# Fitting a minibinder to a Hymenobacter lipocalin-like protein

Let's begin with a tyrosine. It sits on a strand of our target, a lipocalin-like domain-containing protein from Hymenobacter, with acidic side chains on one side and hydrophobic ones on another. Our 67-residue minibinder has to negotiate both.

Here is the target: MKPTLLLRLAAIALLGACTKQDTPPDDRNLLIGKDWMRSGGTITSNGTVKDVYADLSPCDQDDFLRFEEADRLLYDEGLSRCNPATPQTLEGTWFLAEEGRLLNIDIGSGLRGERQITELTESRLSLSYTSAGKLYVLSFTRR

And here is the starting binder: QDDDDDDDDTDASLLRRYARIFRERKGLSAAEVDLADVYDYYSSGDRSAEARRVVLKFIAMGLPPDQ

A model of the two together, with the target as the first chain:
Amino acid sequence: MKPTLLLRLAAIALLGACTKQDTPPDDRNLLIGKDWMRSGGTITSNGTVKDVYADLSPCDQDDFLRFEEADRLLYDEGLSRCNPATPQTLEGTWFLAEEGRLLNIDIGSGLRGERQITELTESRLSLSYTSAGKLYVLSFTRR
Amino acid sequence: QDDDDDDDDTDASLLRRYARIFRERKGLSAAEVDLADVYDYYSSGDRSAEARRVVLKFIAMGLPPDQ
């Protein structure tokens, strides 16, 4: 087929290819519209692993993330707040980069970061990052 | 930047305040502060349980760049 015909087929293929090719909906579709409850977390430094989730107060353990359309992110305090002066919900932004491998989050007030998605299923989300030579791994389970 | 955030008692303002106290006591710049080190500082001895809670709560989110 000629290059011109391939260009037209490529445009048509993006709109209705014969093979079942999903747009990469897995990452956005899996994230959006779910309450991602805290379920685990570790910091690894010099081969030593610290469990930081077990040390959370119960009223912080029920916090969750919610990813919404239009790149809106919610950090919600859940059913209980440790500090009643804290808003029930912090509103921020999110976006995916590197073909869905990286999650950028910003919950306002300068609280922001880029995280690697190390697991994402219908019910599990795991994020990681490195800071000052330490590996952080944060785990969430859909409610 | 909204330095008004340091004037309330929200968890975000407490985080900035406790991270600033740690930074000043250690003689560090803001860019040198790592939340795991802040957490370890407040987890040892008879230091603030409130600081320990708040730092741990936001450890995934990082520090504000302008604190």

Every structure and binding effect we will see comes from computation, not from the bench.

That tyrosine is the target's Tyr75. The binder's third helix lays Lys57 and Met61 against it, its second helix faces the target's Lys50 and Lys134, and its first meets the target's loops. We compare each design with the current lead, initially the starting binder.

## D2E+D11P+I59L

With D2E+D11P+I59L, predicted affinity decreases. Binder position 2 makes no lasting contact, and Leu59 packs against the target's Ile43 and Tyr136 as isoleucine did. The likelier cost is Pro11, which gives up aspartate's hydrogen bonds to the target's Asn83 and Thr86.

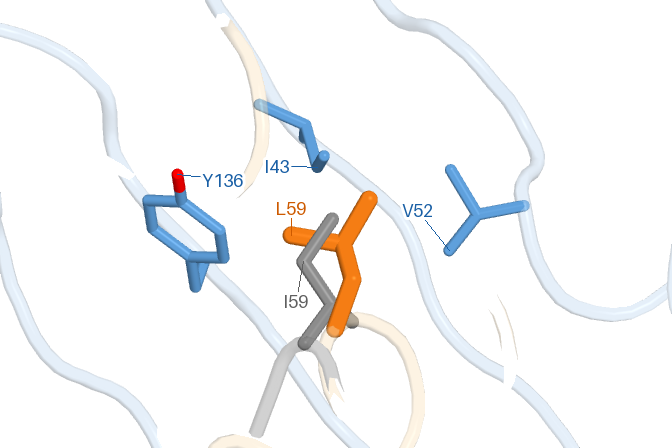
I59L beside target Ile43, Val52 and Tyr136, with the old side chain gray, the new one orange and target residues blue. The close-ups each come from a single predicted structure, whose polar contacts are dashed; some don't hold up in repeat predictions, and the text doesn't count them.

## A12D+L14K+P65G

The predicted effect of A12D+L14K+P65G is negative. All three binder positions only graze the target, but elsewhere the binder's Arg16 loses its hydrogen bond to target Ser109, and Lys57 its salt bridge to target Asp60. New charges in the first helix may unsettle its seating.

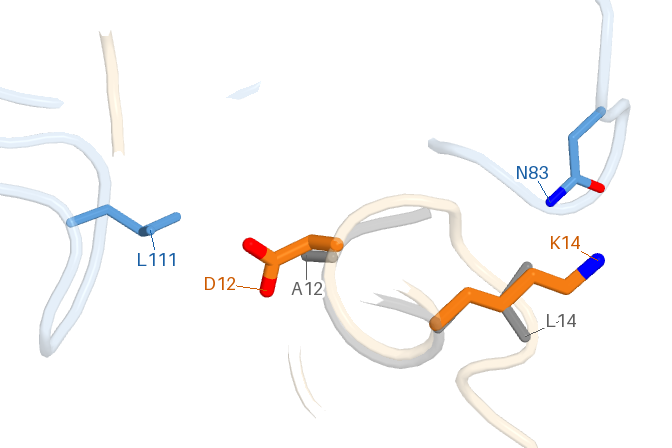
A12D and L14K near target Asn83 and Leu111.

## L15M+R53I+A60S

L15M+R53I+A60S sharply decreases predicted affinity, and no reliable complex emerges. Isoleucine cannot replace the salt bridge from the binder's Arg53 to the target's Asp60, and serine puts a hydroxyl near the target's greasy Leu138. Either could contribute.

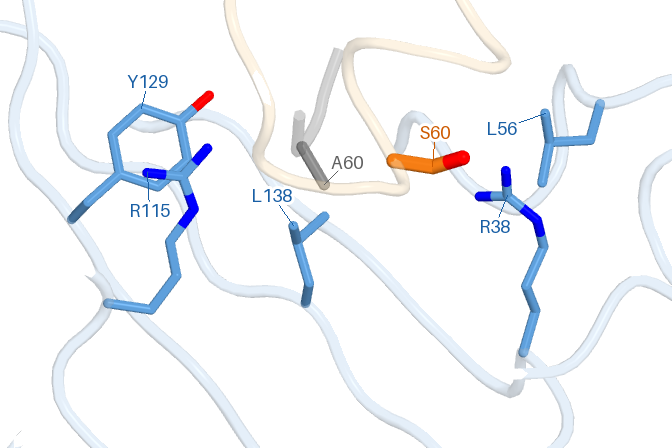
A60S overlaid on the lead's pose, near target Leu56, Tyr129 and Leu138.

## D5N+D34E+P65E

For D5N+D34E+P65E, the predicted effect is strongly negative, with no dependable binding mode. Of these binder positions, only Asp34 was well engaged, hydrogen bonding to the target's Ser131 and Tyr136 and pairing with its Lys134. Glutamate keeps the charge but may overreach.

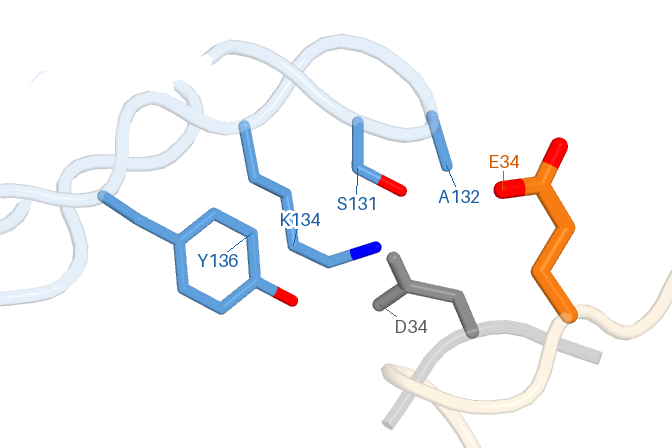
D34E overlaid on the lead's pose, with target Ser131, Lys134 and Tyr136.

## D9P

D9P leaves predicted affinity about level. This binder loop residue hydrogen bonds to the target's Asn83 through its backbone, which proline still manages while adding contact with target Ala85. The lead stands.

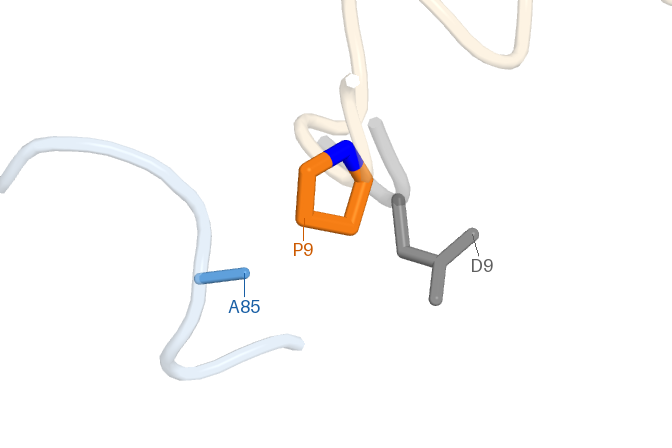
D9P beside target Ala85.

## K57W

Predicted affinity falls steeply with K57W. The binder's lysine formed salt bridges with the target's Asp60 and Glu77. Tryptophan still packs against target Tyr75, and hydrogen bonds to it and to Asp63, but a neutral ring apparently cannot satisfy this acidic patch.

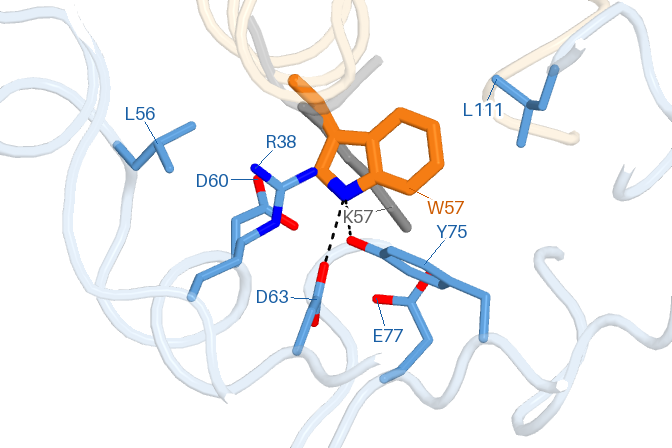
K57W among target Asp60, Asp63, Tyr75 and Glu77.

## D11E+A36D+K57E

D11E+A36D+K57E has a large negative predicted effect, and the binder finds no convincing placement. Its Glu57 would face the target's Asp60 and Glu77, turning attraction into repulsion. That is a plausible cause, though binder positions 11 and 36 also touched the target.

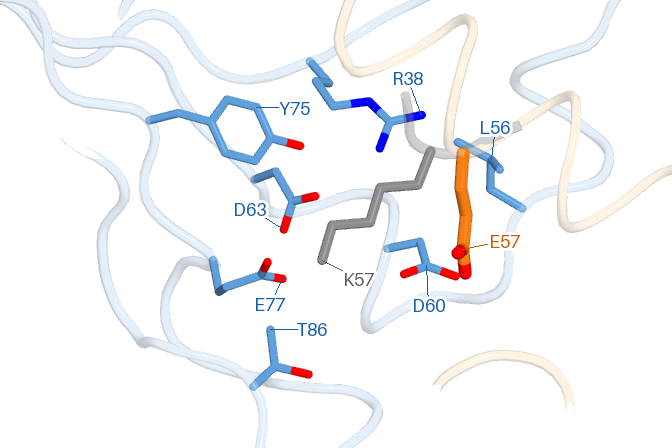
K57E amid target Asp60, Asp63 and Glu77.

## D5K+R16H+I59L

With D5K+R16H+I59L, predicted affinity increases. The binder's Lys5 has no steady partner, His16 keeps the hydrogen bond to the target's Ser109 backbone, and Leu59 keeps isoleucine's contacts. Elsewhere, binder Leu63 settles against target Leu111 and Arg112, which may help, although Lys57 loses its bridge to target Asp60. We cannot credit any one mutation, and all three enter the new lead.

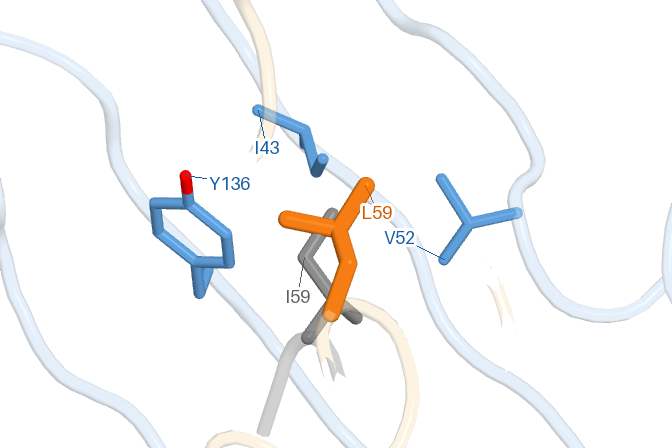
I59L against target Ile43, Val52 and Tyr136.

## D34Y+A36L+P65Y

D34Y+A36L+P65Y brings a large drop in predicted affinity and no trustworthy complex. Tyrosine at binder position 34 removes the charge that paired with the target's Lys134, while leucine may crowd the spot where Ala36 nestled against that lysine.

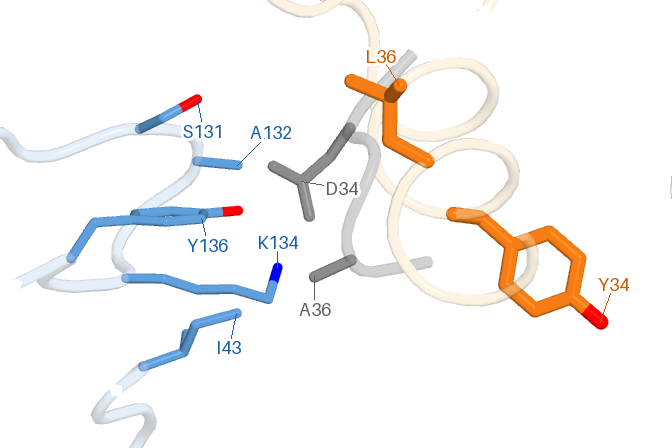
D34Y and A36L overlaid on the lead's pose, near target Ser131, Lys134 and Tyr136.

## P64E

The predicted effect of P64E is positive. Proline merely brushed the target here. The binder's Glu64 forms a backbone-to-backbone hydrogen bond with the target's Arg112 and a salt bridge with its Arg115. Removing proline frees a backbone NH, and the acid suits this basic strand, so both may help. P64E joins the lead.

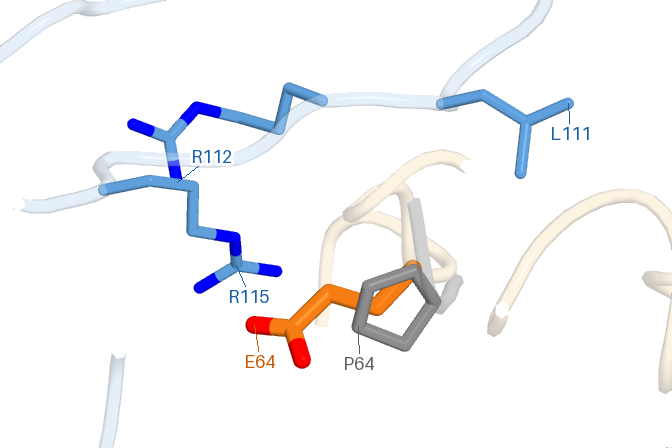
P64E alongside target Leu111, Arg112 and Arg115.

## A12L

A12L decreases predicted affinity. The binder's leucine reaches the target's Gly108 and Leu111, but its Phe58 loses target Ile107, and its Ala36 loses a backbone hydrogen bond to target Tyr136. The extra bulk may nudge the whole binder.

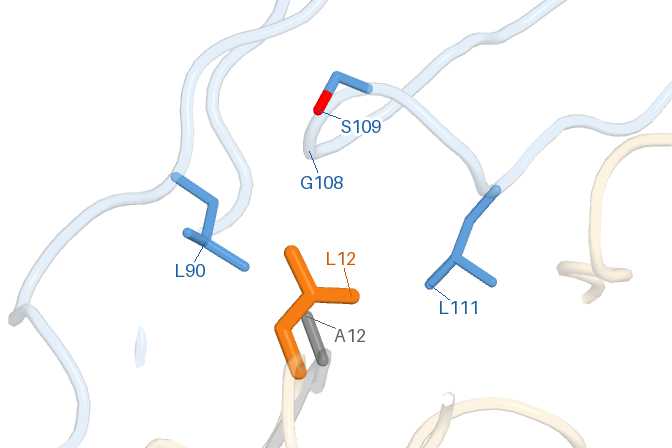
A12L near target Gly108, Ser109 and Leu111.

## A36I+K57R+D66E

Predicted affinity drops sharply for A36I+K57R+D66E. The binder's Ile36 packs more widely but loses the backbone hydrogen bond to target Tyr136, while Glu66 gains a salt bridge to target Arg112. Binder Arg57 trades the target's Asp60 for Asp63 and comes close to its like-charged Arg38. Both crowding and repulsion are possible causes.

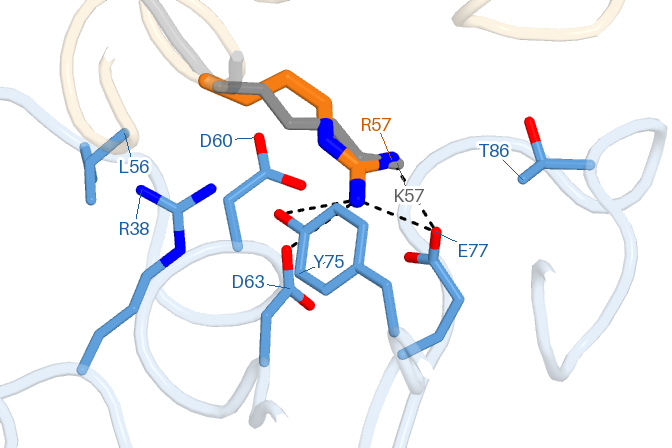
K57R among target Arg38, Asp60, Asp63 and Glu77.

## L35M

L35M is essentially neutral for predicted affinity. Either side chain at this spot in the binder's second helix only skims the target's Tyr136, so little seems to be at stake. We keep leucine.

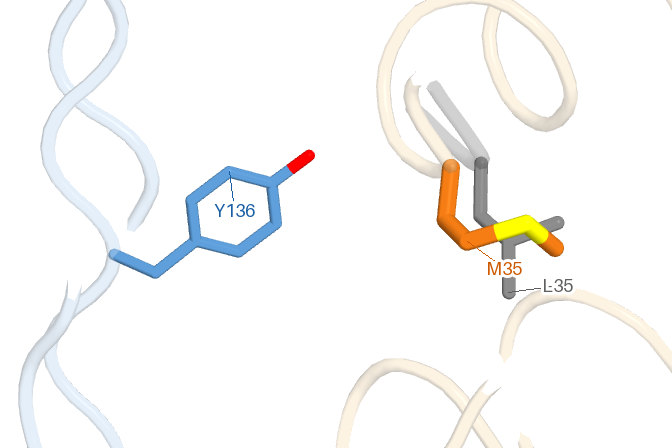
L35M beside target Tyr136.

## H16R

Restoring arginine with H16R makes no real difference to predicted affinity. Both binder residues hydrogen bond to the target's Ser109 backbone, and arginine also reaches Gly110. So histidine probably did not drive the earlier gain, though it stays in the lead.

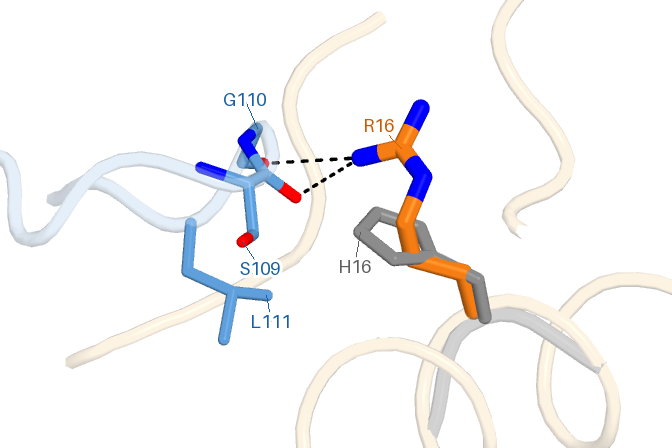
H16R by target Ser109, Gly110 and Leu111.

## D2E+D9P+R25A

For D2E+D9P+R25A, predicted affinity holds steady. Binder positions 2 and 25 make no lasting target contact, and Pro9 again preserves the backbone hydrogen bond to the target's Asn83. None is carried forward.

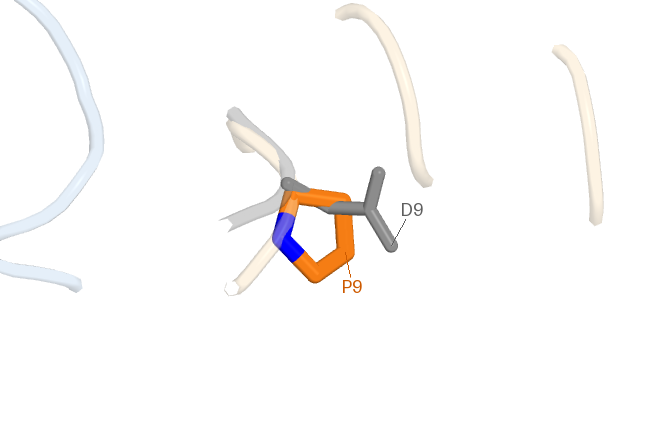
D9P, with no target residue near enough to draw.

## D40L

D40L has a strongly negative predicted effect, leaving no credible complex. The binder's Asp40 formed a salt bridge with the target's Lys50, which leucine cannot do. This single mutation suggests that the charge pair helps anchor the second helix.

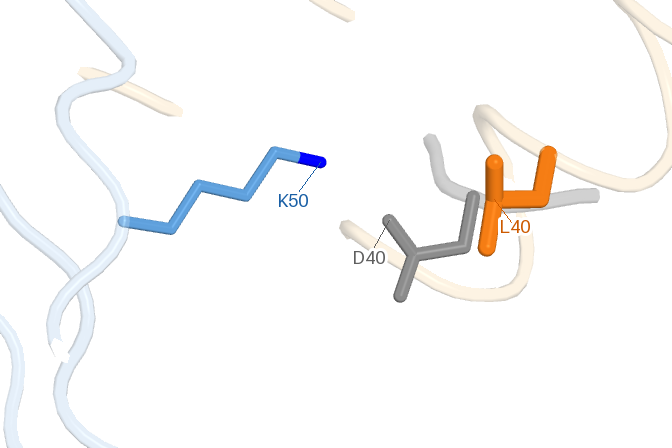
D40L facing target Lys50.

## A60P

With A60P, predicted affinity decreases greatly. The binder's alanine rested on the target's Leu56, whereas proline meets Val52 and Leu138. Meanwhile binder Asp34 loses its hold on target Ala132, Lys134 and Tyr136. Proline probably distorts the third helix and shifts the binder.

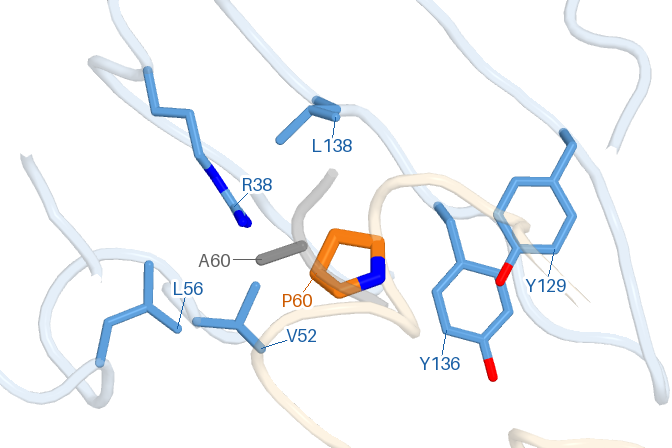
A60P near target Val52, Leu56 and Leu138.

## R52L+L59P+E64K

R52L+L59P+E64K is strongly negative for predicted affinity. Binder position 52 had little contact to lose. But Pro59, another proline in the third helix, moves from the target's Val52 to its Arg38 and Leu138, and Lys64 forfeits the bonds to target Arg112 and Arg115. Both plausibly hurt.

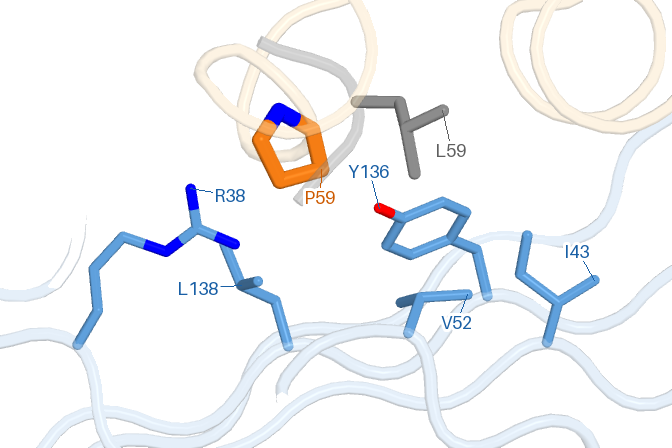
L59P among target Arg38, Val52 and Leu138.

## H16R+L56A+E64T

Predicted affinity decreases with H16R+L56A+E64T. H16R alone was neutral, so we look to the others. The binder's Ala56 gives up most of leucine's packing on the target's Val52, Asp55 and Leu56. Its Thr64 keeps the backbone bond to target Arg112 but loses the salt bridge to Arg115.

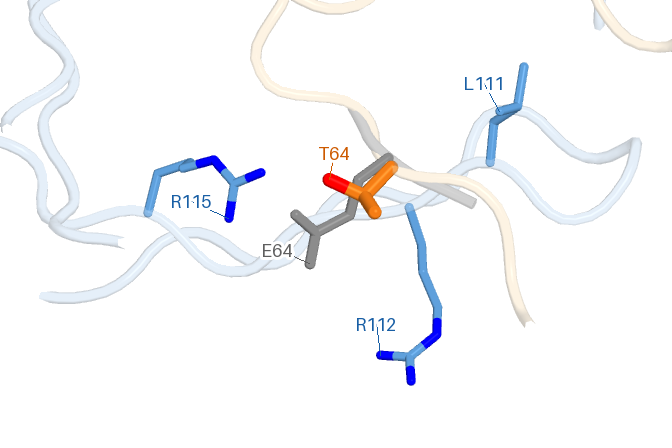
E64T alongside target Arg112 and Arg115.

## What this target wants

The best design carries D5K+R16H+I59L+P64E, and its predicted affinity is far above that of the starting binder.

Here is its sequence: QDDDKDDDDTDASLLHRYARIFRERKGLSAAEVDLADVYDYYSSGDRSAEARRVVLKFLAMGLEPDQ

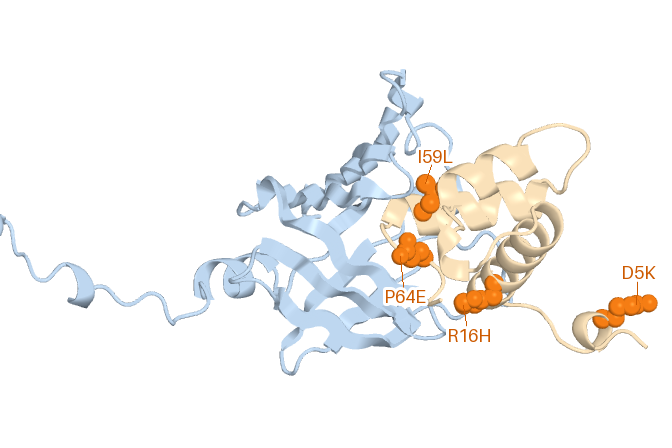
The final complex, with the target pale blue, the binder pale orange and the side chains changed from the start as orange spheres.

Above all, the predictions favor matching the target's charges patch by patch. Single mutations support lysine at binder position 57 for the target's Asp60 and Glu77, aspartate at 40 for its Lys50, and glutamate at 64 for its Arg115. Combined mutations suggest, less firmly, keeping binder Asp34 by target Lys134, Arg53 by target Asp60, and Asp11 by target Asn83.

Between these anchors, the modelled interface is largely hydrophobic. The binder's Leu56 and Leu59 cover the target's Val52, its Phe58 meets target Ile107 and Leu111, and its Met61 and Leu63 lie against the tyrosine we began with, Tyr75.

The predictions also favor keeping alanine at binder positions 12, 36 and 60, and avoiding proline in the third helix or the loss of an anchoring charge. Positions 9, 16 and 35 look more forgiving. Finally, added contacts are no guarantee: tryptophan at 57 and leucine at 12 each make new ones, yet predicted affinity falls.